Side-chain substitutions in a minibinder against a DUF7344 protein

The target is a DUF7344 domain-containing protein from the archaeal family Haloarculaceae, and the sequence used here may be just one domain of it. The site is a mainly helical surface mixing hydrophobic and acidic side chains, bordered by strand and loop residues.

Target sequence: MDGERGRREIERVLADRRRRYLLYCLHLHSTPQPLPDIADQVTVWETSDPATERLDERLEIYLSLYHDHLPELVEAGVVTYRQTEDDVDWDGRVTPERLDSRLERRLCEELDALLDAETCTFDCDDGGDIEP

Starting binder, 63 residues: SDEFIIERLGEFLEDIENYSKKKGMSPEPLREPLENILKMVAKFFGKDSKVYKEIKKKVEEIL

Predicted structure:
Amino acid sequence: MDGERGRREIERVLADRRRRYLLYCLHLHSTPQPLPDIADQVTVWETSDPATERLDERLEIYLSLYHDHLPELVEAGVVTYRQTEDDVDWDGRVTPERLDSRLERRLCEELDALLDAETCTFDCDDGGDIEP
Amino acid sequence: SDEFIIERLGEFLEDIENYSKKKGMSPEPLREPLENILKMVAKFFGKDSKVYKEIKKKVEEIL
Repeated sequence: MDGERGRREIERVLADRRRRYLLYCLHLHSTPQPLPDIADQVTVWETSDPATERLDERLEIYLSLYHDHLPELVEAGVVTYRQTEDDVDWDGRVTPERLDSRLERRLCEELDALLDAETCTFDCDDGGDIEP
Repeated sequence: SDEFIIERLGEFLEDIENYSKKKGMSPEPLREPLENILKMVAKFFGKDSKVYKEIKKKVEEIL
């Protein structure tokens, strides 16, 4: 992927909210990430409900990620998808340092807002505070 | 592959059917949800696809 063309391609594919949410899952968790787990998290972010309570939405999200969004992210060289394992990982061709700093800041702000909403919903931080 | 996604969708349909049977429900309340699932499958894979044909068959077996 060439410099200016590659940067514009990455910006184009990141215009879609679900593609951004998929990448946030990869950022927050150990990779590779199972596509079903990504669909679960995206369901929570889009609906504010656990995926088990929104099974129709979860299925639509899973299918859109599988059929529409993963092919675009793979074509752009942002992620790899392993169909046998049904999981997603970062592609080695794209480094975070090559993102436009303005775009990177906007992505960080969006992720922070999503996590803040979850923290309020899930009763705080990386806790294990439930037992005591 | 088509086989992979057919398996994943089949597992989802089995969960729906098992839930309905556990509650003692007739299949008729499942008609609308299952038809919506078929619409989703058709949207992404097309009515001519192996995926759609296999999932349609499974839905009909439930109903």

All structures and binding effects described here were computed, and none was measured.

The starting binder met the target with two helices. On the first, F4 lay against target Q83 and D86, I5 against target Y62, L63 and Y66, and F12 against target L55 and L59. On the second, I37 and M40 met target L59, while F44 and F45 gathered around target L63 and H67. Each design was compared with its parent, the best design up to that point. Substitutions always refer to the binder.

With F4D/F12D, the predicted effect was negative. The two phenylalanines had covered separate patches, target Q83 and D86 for the first and target L55 and L59 for the second, and the variant could not be placed reliably. A carboxylate is probably a poor neighbor for either an aspartate or a pair of leucines, though the two costs could not be separated.

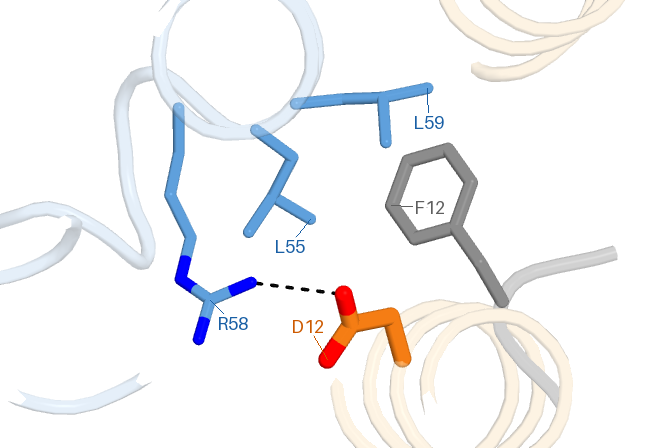
F12D beside target L55, R58 and L59, with the old side chain gray, the new one orange and target residues blue. Throughout, dashed lines are the polar contacts of just the one model drawn; the discussion ignores those that don't recur across predictions.

F44K underperformed the parent in silico. Binder F44 had rested against target L63, S64, H67 and D68, with a backbone hydrogen bond to H67, whereas the lysine variant had no well-defined binding mode. Even with acidic residues nearby, a flexible, charged chain apparently could not stand in for a broad ring.

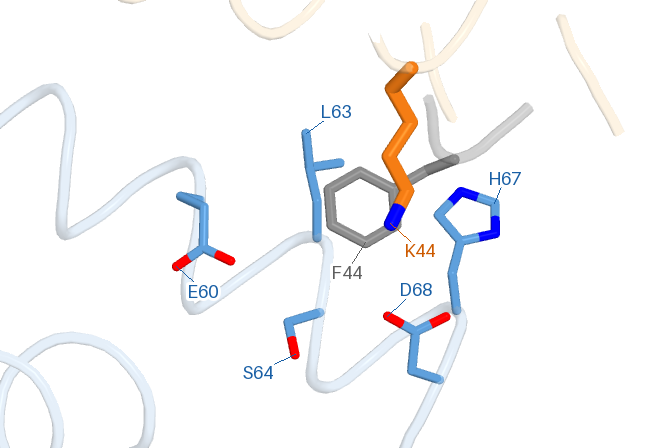
F44K with target E60, L63, S64, H67 and D68.

Y19R/P33I scored above the starting design and became the parent. Neither original residue had touched the target consistently. Afterwards, binder R19 grazed target T52 and binder I33 grazed target D56, contacts too light to explain much. Removing a proline may have steadied the second helix, but neither substitution was tested alone.

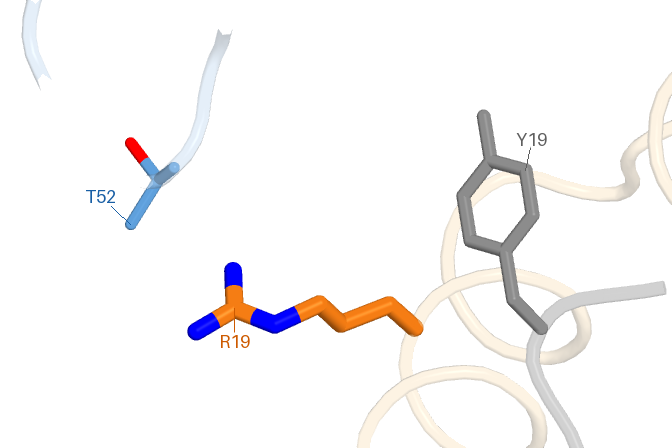
Y19R near target T52.

The modelled interaction got weaker with I5V/D15S. Valine kept the contact with target Y66 that isoleucine had made, and binder position 15 had no persistent target partner before or after. These contacts did not account for the decline.

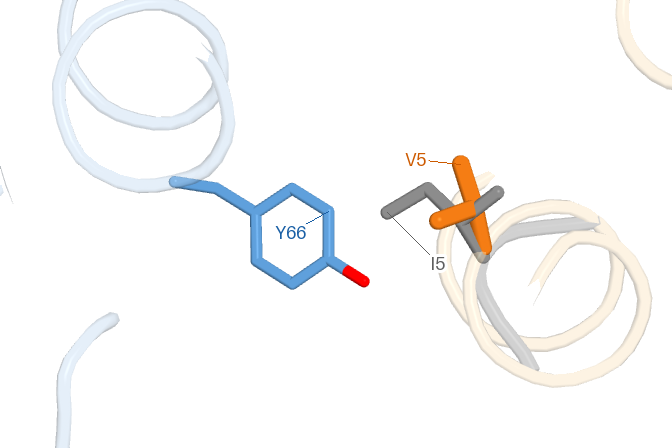
I5V beside target Y66, with the old binder laid onto the new pose.

F44M/F45K was computed to be strongly unfavorable. In the parent, both rings lay against target L63 and H67, and binder F44 also reached target S64. Without them, no dependable pose emerged. Exchanging adjacent aromatics for flexible chains, one of them charged, probably dismantled the hydrophobic patch at this end of the second helix.

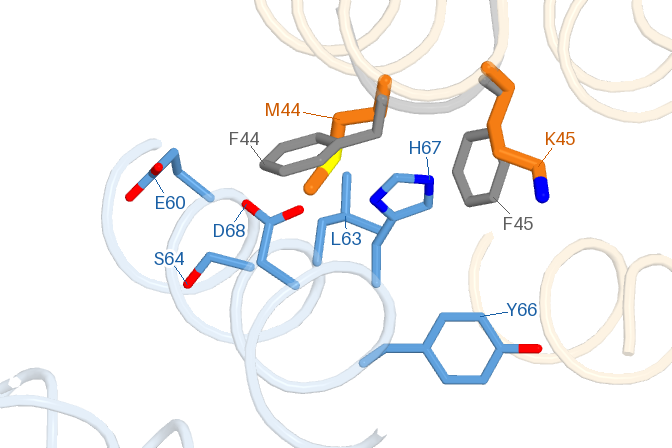
F44M/F45K laid onto the parent's pose, with target E60, L63, S64, Y66, H67 and D68.

S1N/I5Y scored far below the parent. Binder S1 had made a backbone hydrogen bond to target Q83, and binder I5 had leaned on target Y66; the variant's placement was uncertain. Since a backbone bond need not depend on the side chain, crowding by the larger tyrosine is a plausible cause, although it was not isolated.

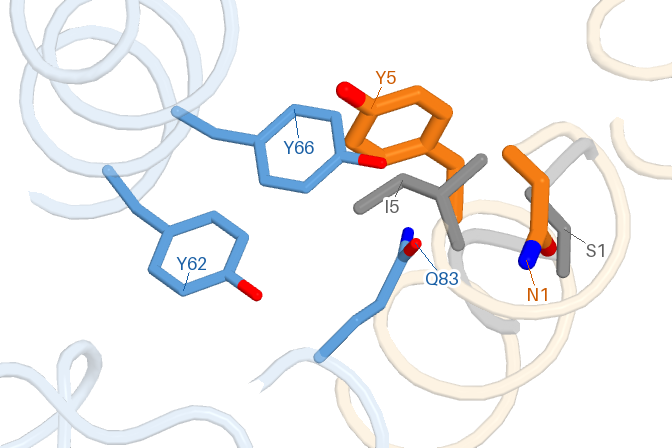
S1N/I5Y laid onto the parent's pose, with target Y62, Y66 and Q83.

For I5L/L9R, the predicted effect was strongly negative. Binder I5 had contacted target Y66, while binder L9 had spanned target L59 and L63. No convincing complex was obtained for the variant. Leucine at position 5 changed only shape, but arginine at position 9 would bring a charge against two leucines, which seems the more serious mismatch.

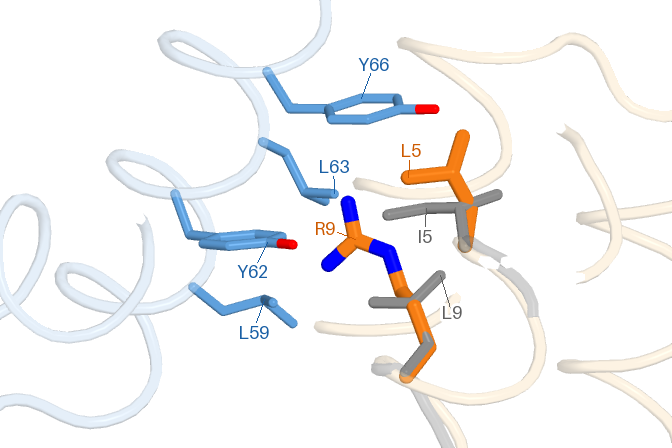
I5L/L9R superimposed on the parent's pose, with target L59, Y62, L63 and Y66.

F44L made the modelled interaction weaker. Leucine retained target L63 and H67, including the backbone hydrogen bond, but no longer reached target S64. Contacts along the first helix shifted, binder M40 left target L59, and the salt bridge from binder K43 to target E60 disappeared. Hydrophobicity alone seemed insufficient here, with the ring's breadth perhaps helping to seat its neighbors.

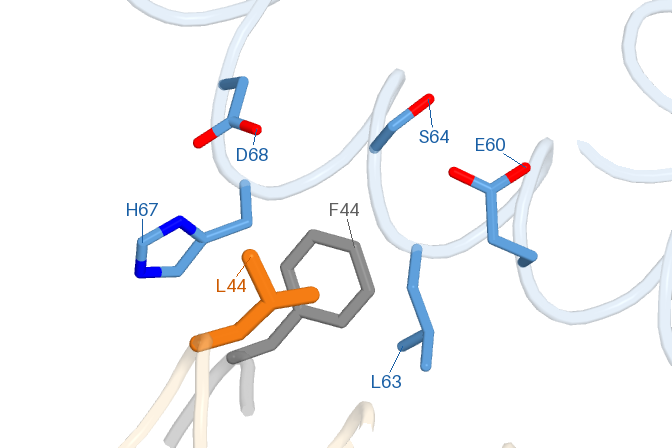
F44L among target E60, L63, S64, H67 and D68.

P29E/I33L outperformed the parent in silico, and both substitutions were carried forward. Binder position 29 made no stable target contact in either form, but L33 settled against target D56, which isoleucine had only brushed. Leucine branches farther from the backbone and suits a helix better, so both fit and helix stability may have improved. Losing another proline could also have contributed.

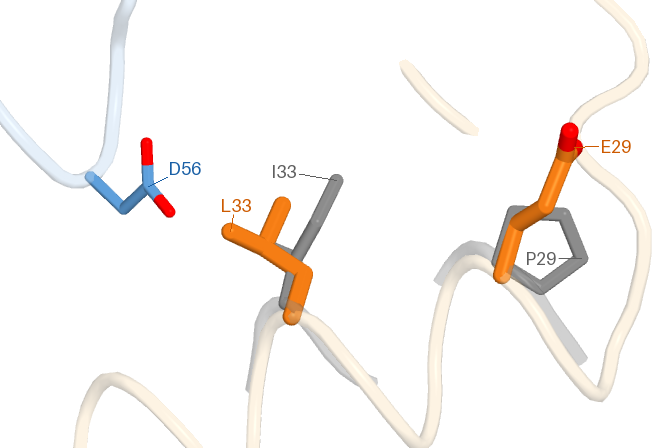
P29E/I33L with target D56.

F44N scored far below its parent. Phenylalanine had by now been touching target E60, L63, S64, H67 and D68, whereas asparagine kept only L63 and lost the backbone hydrogen bond. Elsewhere, binder L9 left target L63, binder F45 left target H67, and binder K43 lost its salt bridge. A small polar amide apparently could neither cover this surface nor support the surrounding contacts.

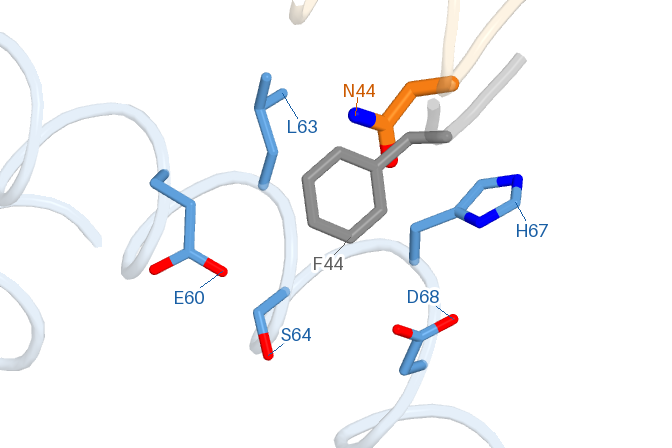
F44N beside target E60, L63, S64, H67 and D68.

With F4E/F44K, the modelled interaction became much weaker. Binder F4 had lain against target Y66, Q83 and D86, and binder F44 against the patch around target L63 and H67. The variant had no trustworthy pose. F44K had already been unfavorable alone, and a glutamate near target D86 may have added repulsion.

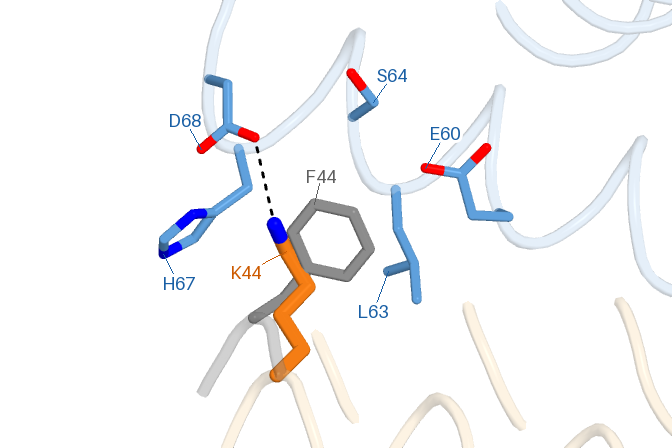
F44K shown against target E60, L63, S64, H67 and D68.

F4T/F45I underperformed by a wide margin in silico. Threonine lost target Y66 and only skimmed target Q83, T84 and D86. Isoleucine at binder position 45 kept target L63 but exchanged H67 for Y66. Binder R8 gained a contact with target P36, while binder K43 lost its salt bridge. Shrinking a ring on each helix probably loosened the fit, though the share of each was unclear.

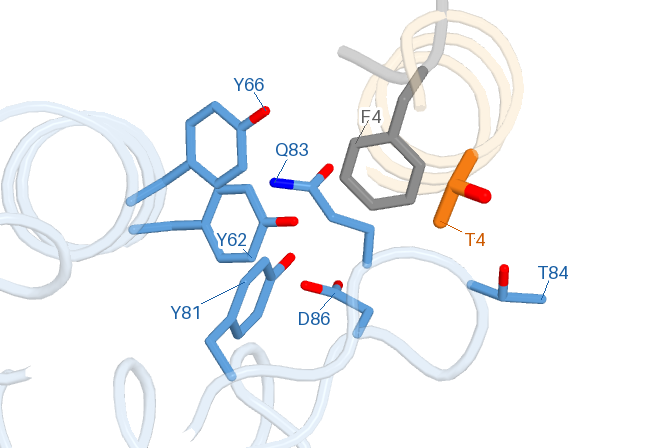
F4T with target Y62, Y66, Y81, Q83, T84 and D86.

L9F/F12S was computed to be very unfavorable. Binder L9 and F12 had together covered target L55, L59 and L63, and the variant could not be positioned with any certainty. Serine would leave part of this leucine strip uncovered, and a ring one helical turn away may have crowded the interface instead of filling the gap.

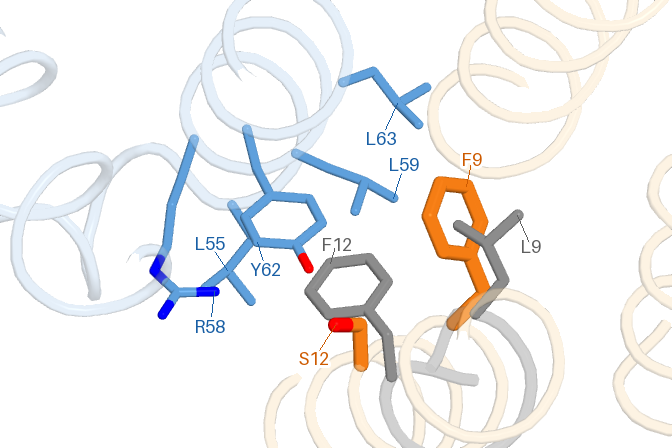
L9F/F12S with target L55, R58, L59, Y62 and L63.

The predicted effect of F4V/R19D was roughly neutral, and the parent was retained. Valine touched target T84 in place of Y66, Q83 and D86, while aspartate kept arginine's contact with target L55. Binder I5 and R8 gained contacts with target Y62, and R8 also with target P36, perhaps offsetting losses at binder L9, M40 and K43. The ring at position 4 was therefore replaceable, at least in this pairing.

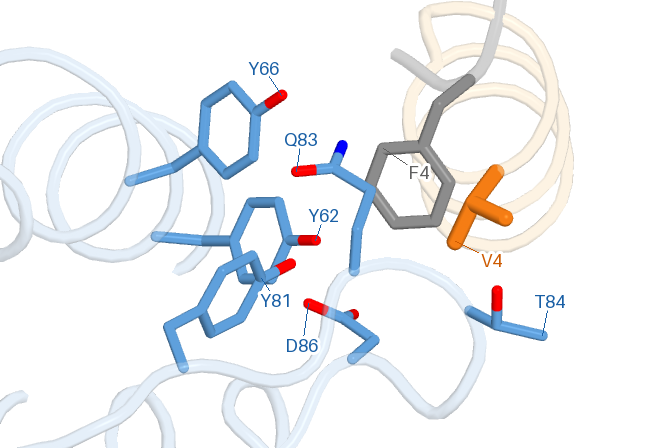
F4V near target Y62, Y66, Y81, Q83, T84 and D86.

M40S was computed to be favorable and gave the new parent. Methionine had stretched across target D56, L59 and E60, whereas serine touched only E60. Binder N36 now lay against target D56 and hydrogen-bonded to it, although binder L9 lost target L63 and binder R19 loosened from target L55. A small polar residue may suit this acidic edge better, leaving room for the asparagine one turn away to engage.

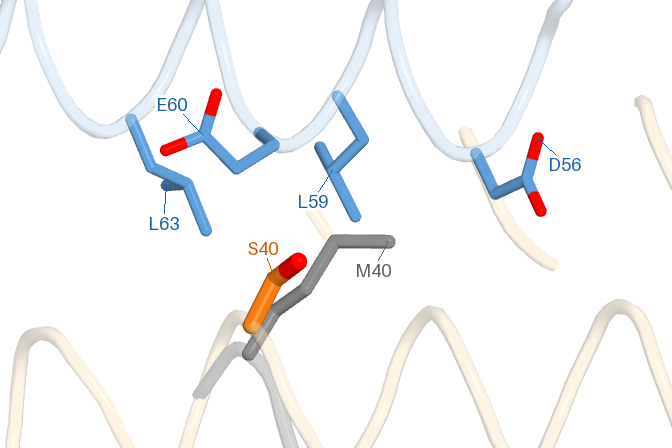
M40S with target D56, L59, E60 and L63.

L9Y/N36K had a strongly negative predicted effect. Binder L9 had rested on target L59 and binder N36 had bonded to target D56, but the variant found no reliable pose. Lysine might complement the aspartate's charge yet be too long to reproduce that bond. Tyrosine, like arginine and phenylalanine before it, may have been too large for position 9, though each came with a second substitution.

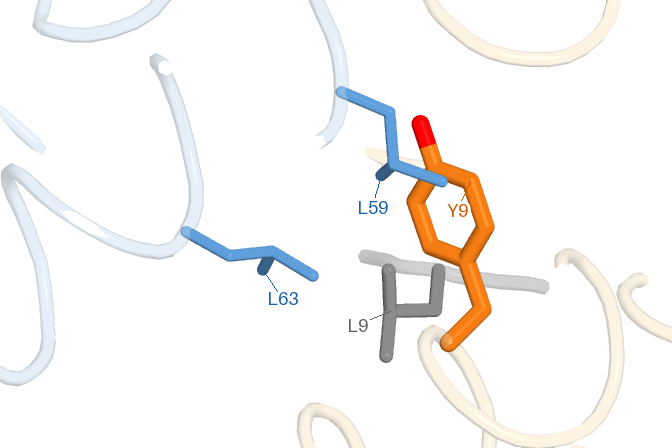
L9Y beside target L59 and L63.

R19E/F44Y scored about level with the parent and was not carried forward. Tyrosine preserved the phenylalanine's contacts and added a hydrogen bond to target E60. Glutamate lay against target L55, which arginine had only grazed. Binder K23 gained a hydrogen bond to the backbone of target T52 and binder L9 regained target L63, while binder F12 lost target L55. The added bonds brought no net predicted gain.

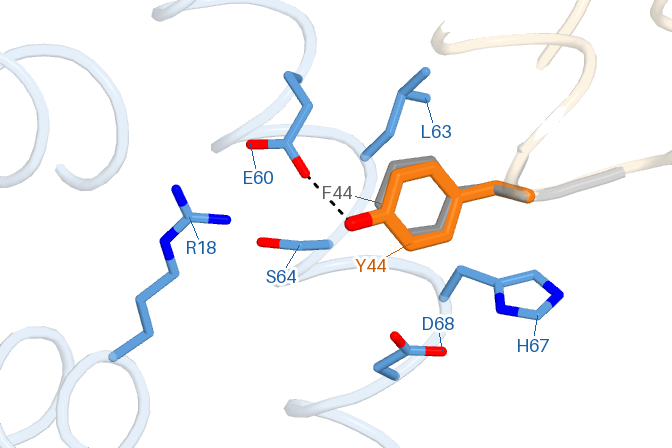
F44Y with target R18, E60, L63, S64, H67 and D68.

R8K/F44Y left the modelled interaction essentially unchanged, so the parent stayed. Lysine maintained arginine's salt bridge with target D86, and tyrosine again kept the ring contacts while bonding to target E60. Binder F12 moved from target L55 to P36 and Y62. Both substitutions preserved the existing chemistry, and the hydroxyl's bond may merely have repaid the cost of leaving water.

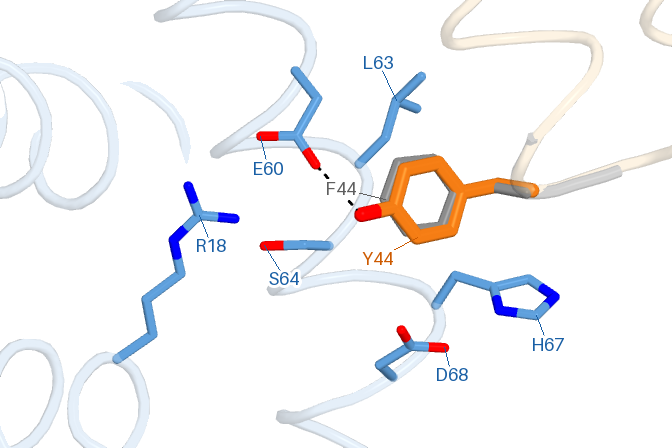
F44Y, from R8K/F44Y, among target R18, E60, L63, S64, H67 and D68.

R8Q/F44V underperformed heavily in silico. Glutamine lost the salt bridge to target D86, making only glancing contact with it and with target Y62. Valine held target L63 and H67 but gave up E60, S64, D68 and the backbone hydrogen bond, and binder K43 lost its salt bridge too. A new backbone bond from binder S1 to target Y66 apparently could not make up for less coverage and lost charge pairing.

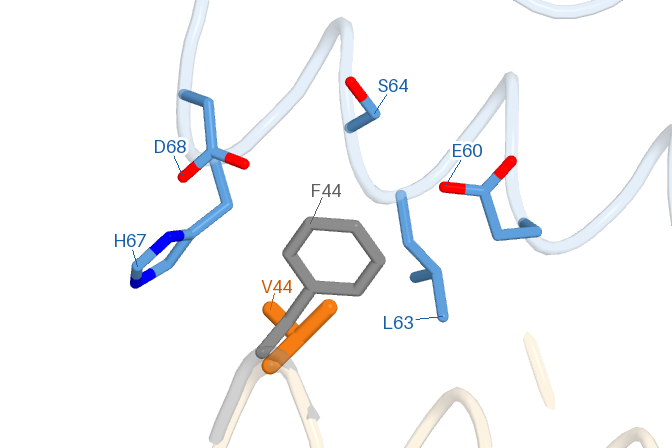
F44V against target E60, L63, S64, H67 and D68.

The best design overall carried Y19R/P29E/P33L/M40S relative to the start. It scored far above the starting binder, and its interface was predicted with confidence.

Final sequence: SDEFIIERLGEFLEDIENRSKKKGMSPEELRELLENILKSVAKFFGKDSKVYKEIKKKVEEIL

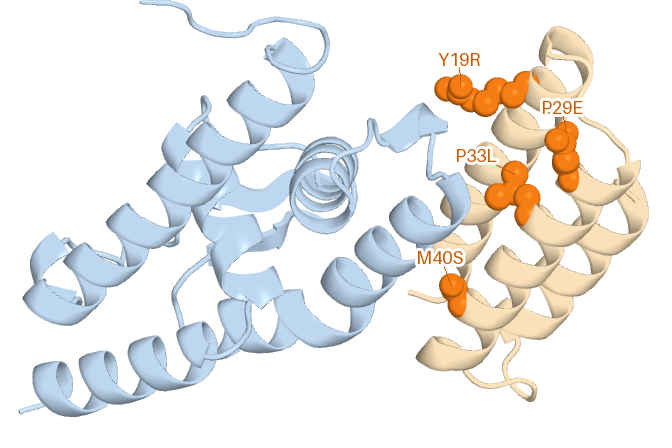
The final complex, with the target pale blue, the binder pale orange and the side chains that differ from the start as orange spheres.

The predictions favor a binder that covers target L55, L59, L63, Y66 and H67 with well-fitted hydrophobic side chains. The clearest preference is for an aromatic ring at binder position 44: phenylalanine served, tyrosine was tolerated in two pairings, and leucine, asparagine and lysine each fell short alone. Paired substitutions also support keeping binder I5, L9, F12 and F45. Position 4 accepted valine in one pairing, but designs with acidic residues or threonine there scored lower.

Around that core, the predictions favor polar partners for the target's acids: a positive residue at binder position 8 for target D86, binder K43 for target E60, and binder N36 for target D56, with a small serine at position 40. Helix-friendly residues in place of the prolines at binder positions 29 and 33 also accompanied gains, with leucine at 33 reaching the target. The changes to avoid are removing the ring at 44, enlarging position 9, and putting charged or small polar side chains at positions 9 and 12, which face the target's leucines.